# An antibody Fv against an ACT domain-containing protein

The starting design is an antibody Fv whose VH and VL chains both rest on an ACT domain-containing protein from Phycisphaerae. The structures here are computed, and every change in binding is a prediction rather than a measurement.

Target sequence: MFNIDTCTVYNFHLPDHPGVLLAFANRLRTADIPLKALWAQGKSKVDARIRCIPERDPQFRDFAQSAELELNEEIVVYITAIDSGGEFHKLLERIASANININEMQAVNFGGETGWMIWTDEEQIEPLIESIR

Starting design: VH: EVQLQESGPSLVKPSQTLSLTCSVTGDKLKGQDWSWIRKFPGNKLEYMGYIYNKYNTYYHPSLKSRISITRDTSKNQYYLQLNSVTTEDTATYYCARLGLGYWGQGTSVTVSS VL: DIVLTQSPATLSVTPGDSVSLSCRASQSVSKFLHWYQQKSHESPRLLIKYASESMSGIPSRFSGSGSGTDFTLSINSVETEDFGMYFCQQSFDDPSTFGGGTKLEIK

A model of the two together, with the target as the first chain:
Amino acid sequence: MFNIDTCTVYNFHLPDHPGVLLAFANRLRTADIPLKALWAQGKSKVDARIRCIPERDPQFRDFAQSAELELNEEIVVYITAIDSGGEFHKLLERIASANININEMQAVNFGGETGWMIWTDEEQIEPLIESIR
Amino acid sequence: EVQLQESGPSLVKPSQTLSLTCSVTGDKLKGQDWSWIRKFPGNKLEYMGYIYNKYNTYYHPSLKSRISITRDTSKNQYYLQLNSVTTEDTATYYCARLGLGYWGQGTSVTVSS
Amino acid sequence: DIVLTQSPATLSVTPGDSVSLSCRASQSVSKFLHWYQQKSHESPRLLIKYASESMSGIPSRFSGSGSGTDFTLSINSVETEDFGMYFCQQSFDDPSTFGGGTKLEIK
């Protein structure tokens, strides 16, 4: 059985040099801002792309404004299930049957529960949610 | 400078739906949190909820079954809909950009037969 | 829900007095505690954000302190324009909640 929701992935840029992620993490700790997820990717010799999902979006957005981070946002369909086998295949069958194009997907399994994050075009978010319900 | 202005009826009958509009000038709705707060007789404030976008909203649990907060970025307005009102919903209603301390002037709504 | 208890409910003072208004949270809200002033027929005015950060344009006689569960708004040398209602608000956890208010009135 799939549990389905939406979440916002916030992305922004930091200078790409040693210690920048630690400095960012220290700022989050000082502000008491917990995250659910964090991705950091070096894009160039001077630029790193950070993507994150905060535990509480308004706290993070207020922190980001105070820290003068230029946020961009992506709406992601977030799906969870106890994956005993075959749930991923069932998920993909539903998406394909609804003619949904997956732009990006990430999947993580912890303790027998799997979470899938699916990026699609904005106009396809509602059709995607309906295809899984 | 950001300005918020509530508009809507001042009198609503029990069991009807209260609908309010917040008109925002001086900033765009997109990318910001927009809240509704109400103040009851006796000076009690209640946070009702917020909208950030269509997929990122929050509603107070006691109101969740009958509240809706929506927005129209083309009109730079956001809305409160509260269904099945009772006399206990009589309050002054404020729209607000809380993180920056911007509030509308408030609109008084009485729920009465 | 996190309950904020403000005390006293009413504080009667003479202009020039220094006062402290208390806000106690039912559980830790870290520093996510904010103070508002609301005068008759006006919208709330944000004074202090994050327990102790004064908003731009707020007179220096207002200051905030505390973290966790105990918070204080201090007004050094109350002026006649300061009389009105004062509310605390927590933004640590949903739903955000307000205290019951303290009325600051002339003695």

Numbering runs sequentially along each chain, not by an antibody scheme. Binder residues are marked VH or VL, and unmarked residues are the target's.

In the middle, VH Asp33 forms a salt bridge with Arg61 and VH Tyr50 lies against Pro58. On one side, VH Tyr52 and VH Tyr55 reach strand residues including Glu73 and Ile75. On the other, VL meets loop residues Asp32, Ile33 and Arg56 and helix residues Gln59 and Asp62. Each candidate is made from, and compared with, the best design so far, called the parent.

## The central helix and nearby strands

VH Asn56 hydrogen-bonds to Thr8 and Asp57, while VH Gly99 only grazes Asp62. What do VH Asn56Glu and VH Gly99Pro do together?

Result: The candidate is predicted to bind better and becomes the parent. VH Glu56 forms a salt bridge with Arg61, despite lying against the like-charged Asp57, and VH Pro99 rests on Asp62. Either gain may outweigh what is lost, including VH Tyr55's packing against Glu126 and VL Phe92's backbone hydrogen bond to Gln59.

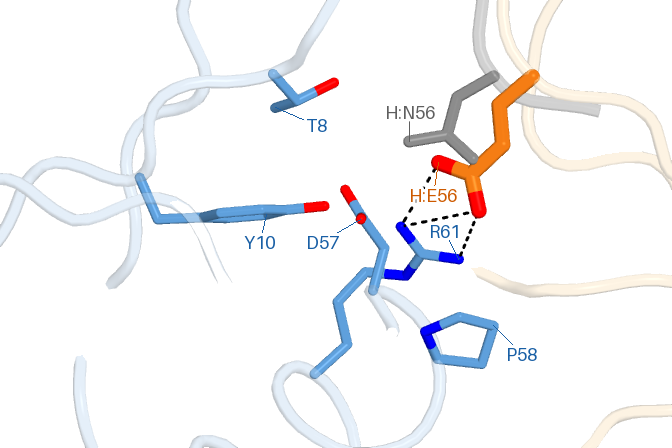
VH Asn56Glu near Thr8, Asp57 and Arg61, with the old side chain gray, the new one orange and target residues blue. These views use one predicted model apiece and draw its polar contacts as dashes; the discussion ignores those that don't recur across predictions.

VH Tyr52 lies against Arg61 and Glu73 and hydrogen-bonds to the latter. How does VH Tyr52His fare?

Result: It ranks better and is carried forward. Histidine, a smaller ring that can also donate a hydrogen bond, makes the same contacts, so they do not explain the gain.

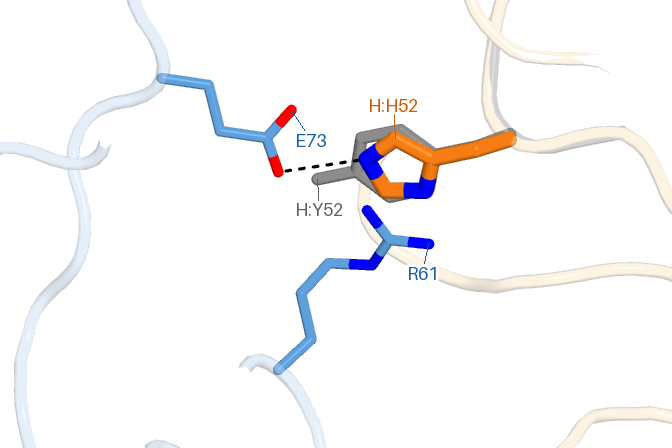
VH Tyr52His beside Arg61 and Glu73.

## The flanks and the surface around Arg61

VH Tyr55 covers Ile75 and Ile125, and VL Ser30 hydrogen-bonds to Asp32. What follows from VH Tyr55Asn with VL Ser30Asp?

Result: The candidate is far less likely to bind, by the model, and has no reliable pose. Asparagine may cover the isoleucines poorly, and the new aspartate may repel Asp32, but the two effects cannot be separated.

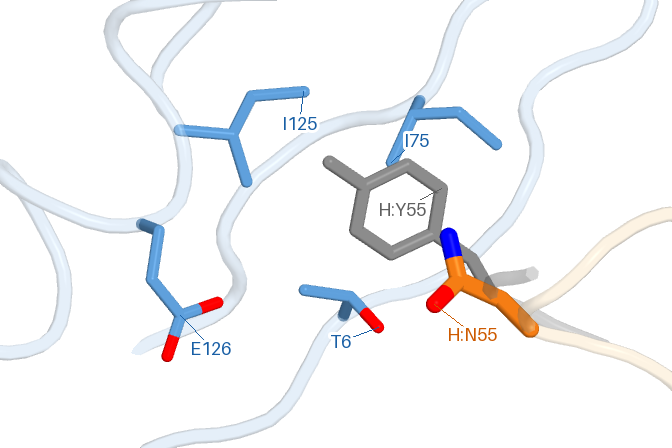
VH Tyr55Asn near Ile75 and Ile125.

VH Asp33 pairs with Arg61, while VH His52 touches Arg61 and hydrogen-bonds to Glu73. What if VH Asp33Gln and VH His52Asp move the negative charge?

Result: This ranks far worse, with no dependable placement on the target. Plausibly, glutamine cannot replace the salt bridge, and the relocated acid sits too near Glu73.

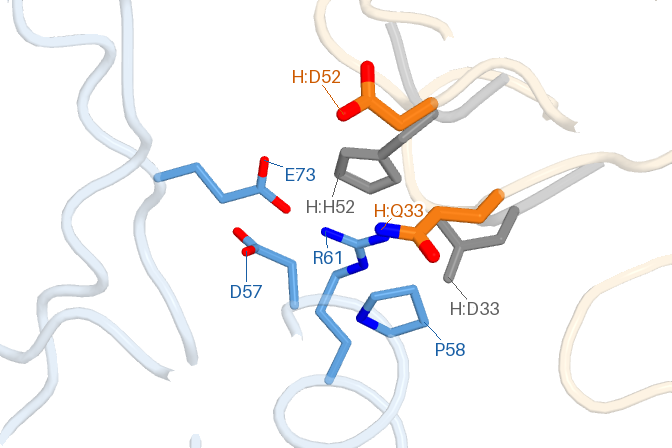
VH Asp33Gln and VH His52Asp with Arg61 and Glu73.

Now take VH Asp33Phe, VL Ser30Tyr and VL Asp93Trp. The old residues make polar contacts with Arg61, Asp32 and Arg56, respectively. How do aromatic rings compare?

Result: Predicted binding is much weaker, and the model settles on no clear arrangement. Trading salt bridges and a small hydrogen-bonding group for bulk probably suits these charged partners badly.

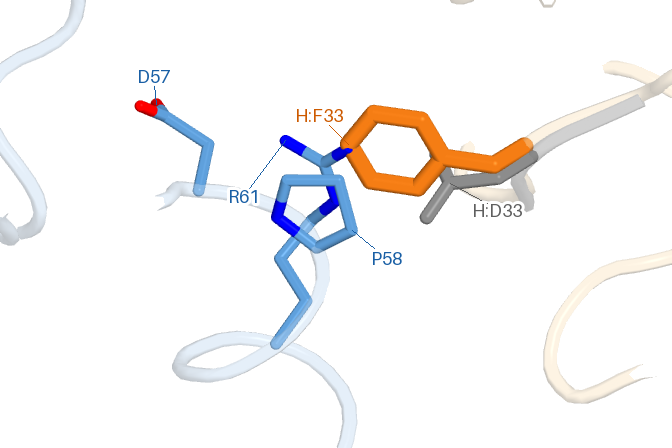
VH Asp33Phe near Asp57, Pro58 and Arg61.

VH Tyr50 rests on Pro58, and VH His52 on Arg61 and Glu73. What comes of VH Tyr50Asn with the reversal VH His52Tyr?

Result: The pair is expected to hurt greatly. VH Tyr52 keeps the histidine's contacts, but VH Asn50 makes no lasting contact, and VH Asp33 now touches Pro58. Undoing the earlier gain probably costs something, and losing an aromatic face against proline may account for the rest.

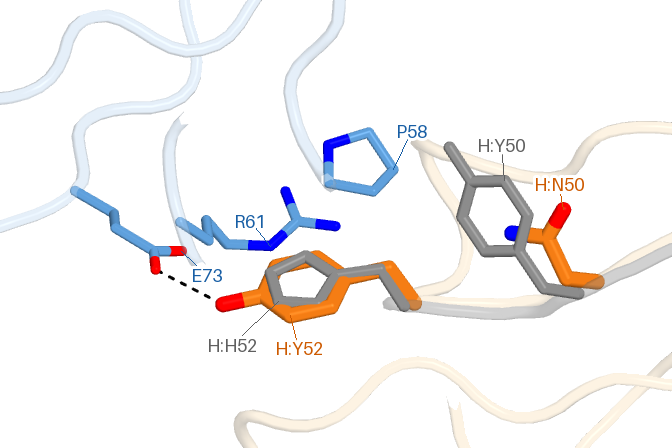
VH Tyr50Asn and VH His52Tyr with Pro58, Arg61 and Glu73.

VH Asp33 has its salt bridge to Arg61, whereas VL Asp94 has no stable partner in this parent. Where do VH Asp33His and VL Asp94Leu lead?

Result: The candidate ranks far worse, and its pose is uncertain. Histidine is mostly neutral, so weaker attraction to Arg61 is a likely contributor.

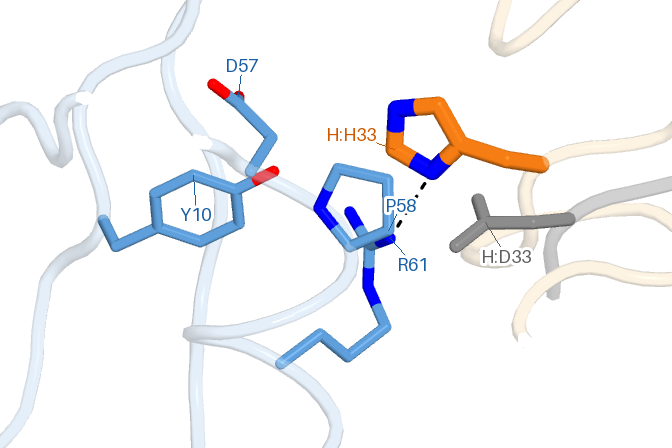
VH Asp33His near Tyr10, Pro58 and Arg61.

VH Asn53 brushes Glu73 and Ile75. What happens when VH Asn53Ser accompanies VH Asp33Leu, at the position paired with Arg61?

Result: By the model, binding is far less likely, and no trustworthy pose emerges. Leucine resembles aspartate in shape but has no charge, which may leave Arg61 poorly matched.

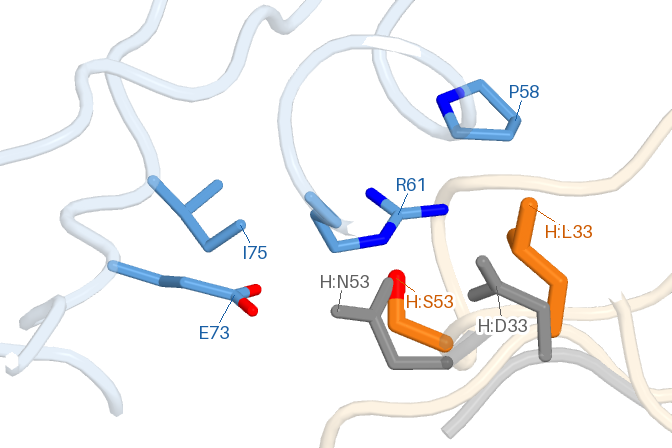
VH Asp33Leu and VH Asn53Ser with Arg61, Glu73 and Ile75.

VL Tyr50 leans on and hydrogen-bonds to Asp62, VL Phe92 has a backbone hydrogen bond to Arg56, and VH Asp33 pairs with Arg61. What about VH Asp33Tyr, VL Tyr50Phe and VL Phe92Trp together?

Result: This candidate is predicted to bind much more weakly and cannot be placed with confidence. Losing the charge facing Arg61 or the hydroxyl facing Asp62 could be responsible, as could the bulkier tryptophan.

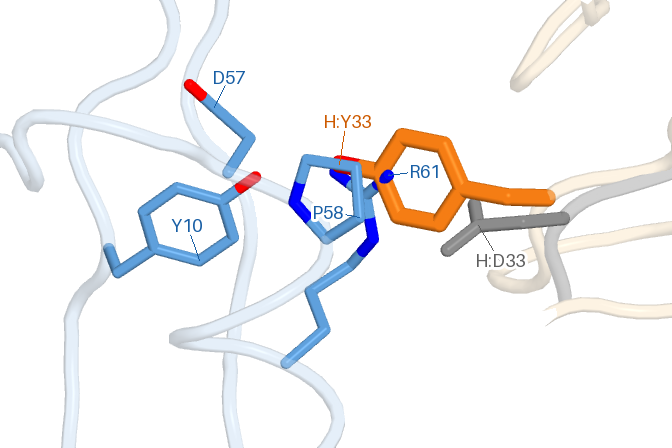
VH Asp33Tyr near Tyr10, Pro58 and Arg61.

## Ile75 and the VL side

Return to VH Asn53 and its light touch on Glu73 and Ile75. What does VH Asn53Ser do alone?

Result: It ranks worse. Serine keeps no consistent contact, so asparagine's reach, or its effect on loop shape, may matter. The drop is smaller than when VH Asp33Leu comes with it, suggesting that the leucine does harm of its own.

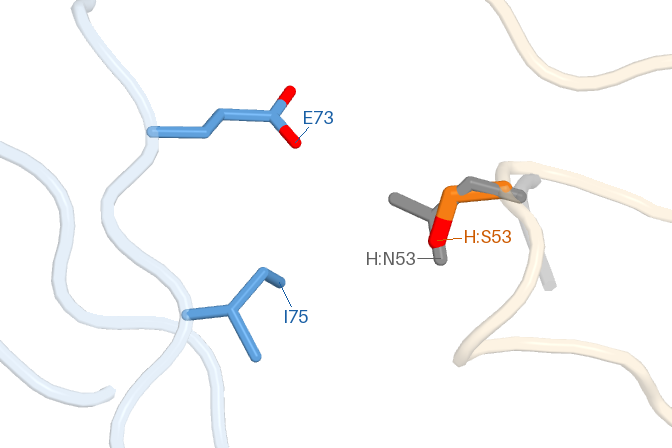
VH Asn53Ser beside Glu73 and Ile75.

VH Tyr55 covers Ile75 and Ile125, VL Phe32 lies against Asp32, Ile33 and Gln59, and VL Ser91 has a backbone hydrogen bond to Gln59. How do VH Tyr55Arg, VL Phe32Trp and VL Ser91Val fare?

Result: Together they are expected to hurt badly. VH Arg55 still covers the isoleucines and adds salt bridges to Glu122 and Glu126. VL Trp32 hydrogen-bonds to the backbone of Ala31 but leaves Asp32, VL Val91 only skims Gln59, and VH Glu56 stops packing against Asp57. Exposed salt bridges often yield little, so these losses may outweigh the additions.

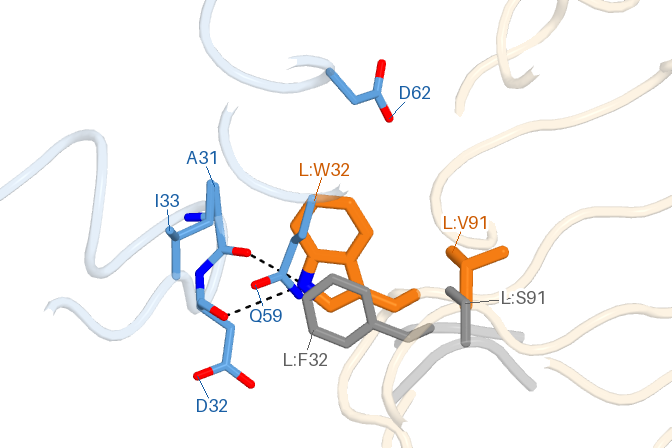
VL Phe32Trp and VL Ser91Val with Ala31, Asp32, Ile33 and Gln59.

## From Arg56 to Pro58

VL Asp93 forms a salt bridge with Arg56, while VH Thr57 and VL Asp94 have no regular target contact. What is the effect of VH Thr57Ile, VL Asp93Glu and VL Asp94Tyr?

Result: The candidate is predicted to bind more tightly, and all three substitutions enter the parent. VL Tyr94 grazes Pro58, neither VH Ile57 nor VL Glu93 holds a contact, and VH Glu56 loses its packing against Asp57. With the Arg56 salt bridge also gone, the contacts do not explain the improvement.

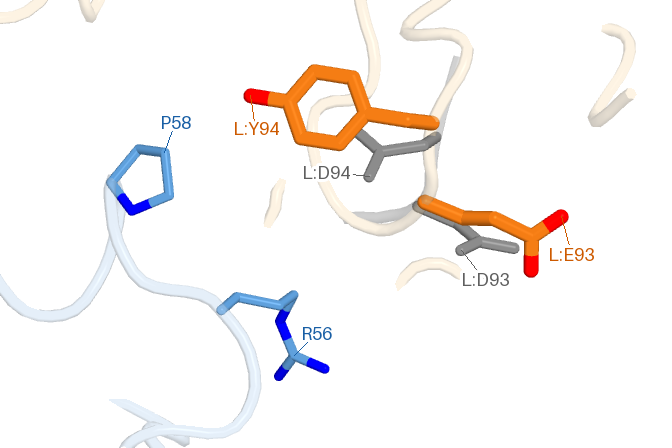
VL Asp93Glu and VL Asp94Tyr near Arg56 and Pro58.

VH Glu56 pairs with Arg61 while sitting close to Asp57. What does shortening it with VH Glu56Asp do?

Result: It ranks about the same, and the parent stays. Aspartate has the same salt bridge and like-charged neighbour, while VH Tyr55 gains a hydrogen bond to Glu126. The acid's length seems to matter little.

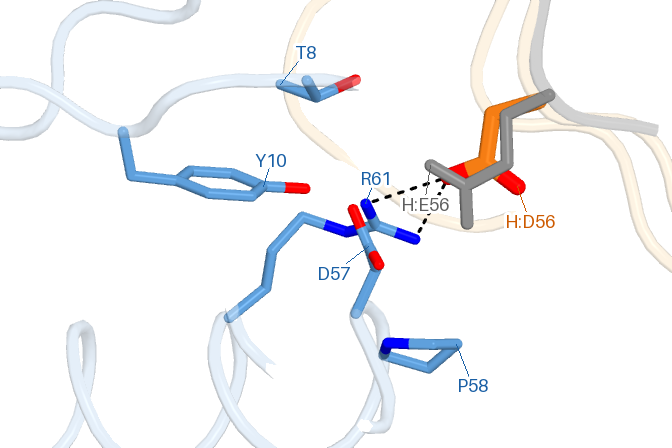
VH Glu56Asp near Asp57 and Arg61.

## The Asp32 loop and the isoleucine patch

VL Ser30 hydrogen-bonds to Asp32. How does another polar side chain, from VL Ser30Asn, compare?

Result: It is predicted to bind worse. Asparagine rests against Asp32 without the hydrogen bond, and VL Lys31 loses its bond to the backbone of Thr30. New VH contacts with Thr6, Glu126 and Asp57 do not make up the difference. Serine's small size probably lets this loop fit closely.

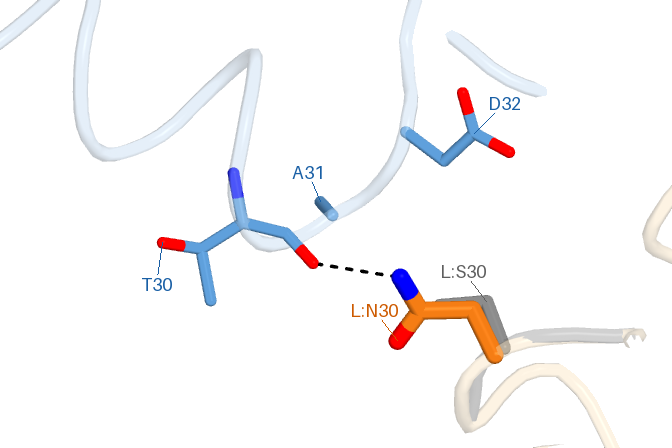
VL Ser30Asn beside Thr30, Ala31 and Asp32.

VH Tyr55 lies over Ile75 and Ile125, and VL Lys31 hydrogen-bonds to the backbone of Thr30. What do VH Tyr55Ser and VL Lys31Gln bring?

Result: The candidate ranks far worse. VH Ser55 has no sustained contact, and VL Gln31 scarcely reaches Thr30. Both side chains may be too short for their former partners.

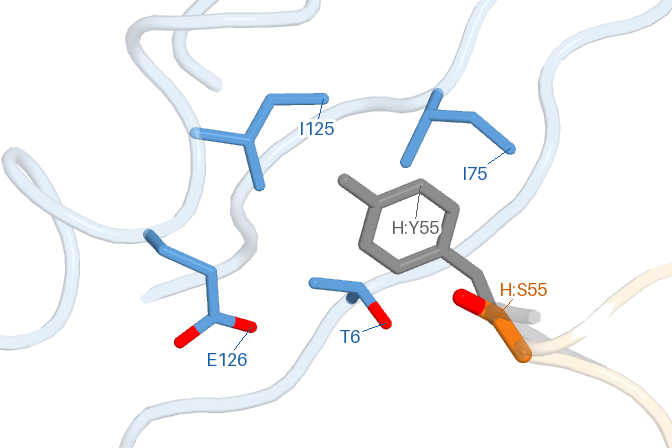
VH Tyr55Ser near Thr6, Ile75 and Ile125.

## The whole interface

The best design carries VH Tyr52His, VH Asn56Glu, VH Thr57Ile, VH Gly99Pro, VL Asp93Glu and VL Asp94Tyr. It is predicted to bind far better than the start, and its interface is modelled with confidence.

Final design: VH: EVQLQESGPSLVKPSQTLSLTCSVTGDKLKGQDWSWIRKFPGNKLEYMGYIHNKYEIYYHPSLKSRISITRDTSKNQYYLQLNSVTTEDTATYYCARLPLGYWGQGTSVTVSS VL: DIVLTQSPATLSVTPGDSVSLSCRASQSVSKFLHWYQQKSHESPRLLIKYASESMSGIPSRFSGSGSGTDFTLSINSVETEDFGMYFCQQSFEYPSTFGGGTKLEIK

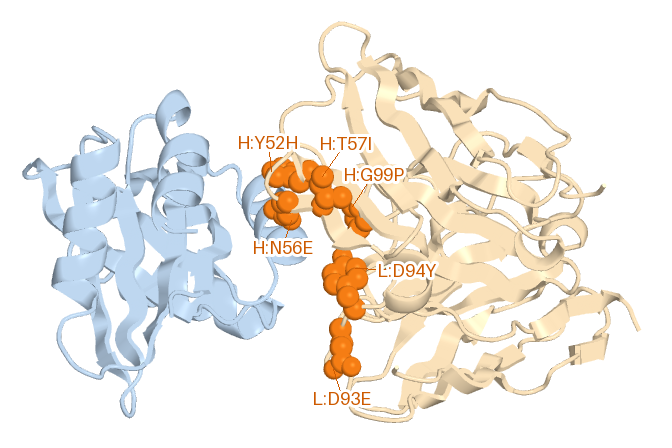
The final complex, with the target pale blue, the binder pale orange and side chains that differ from the start as orange spheres.

What does this target want from a binder? At the centre, the predictions favor acids facing Arg61: aspartate at VH 33 and either glutamate or aspartate at VH 56. Around them, they favor tyrosine at VH 50 against Pro58, histidine over tyrosine at VH 52 beside Glu73, and asparagine over serine at VH 53. Asp62 is met by VH Pro99, VL Lys49 and VL Tyr50, though none is tested alone.

On the flanks, the favored design covers Ile75 and Ile125 with the large ring of VH Tyr55 and pairs VH Lys54 with Glu126. It keeps the small donor VL Ser30 at Asp32, VL Lys31 at Thr30, and VL Phe32 against Ile33 and Gln59. A salt bridge to Arg56 appears dispensable.

The predictions argue against removing the charge at VH 33, shrinking the rings at VH 50 or VH 55, or enlarging VL 30. Every candidate that replaces VH Asp33 or VH Tyr55 ranks far worse, although always alongside other substitutions. Preserving the charge pairing and close fit at these positions is expected to serve better than simply adding bulk or salt bridges.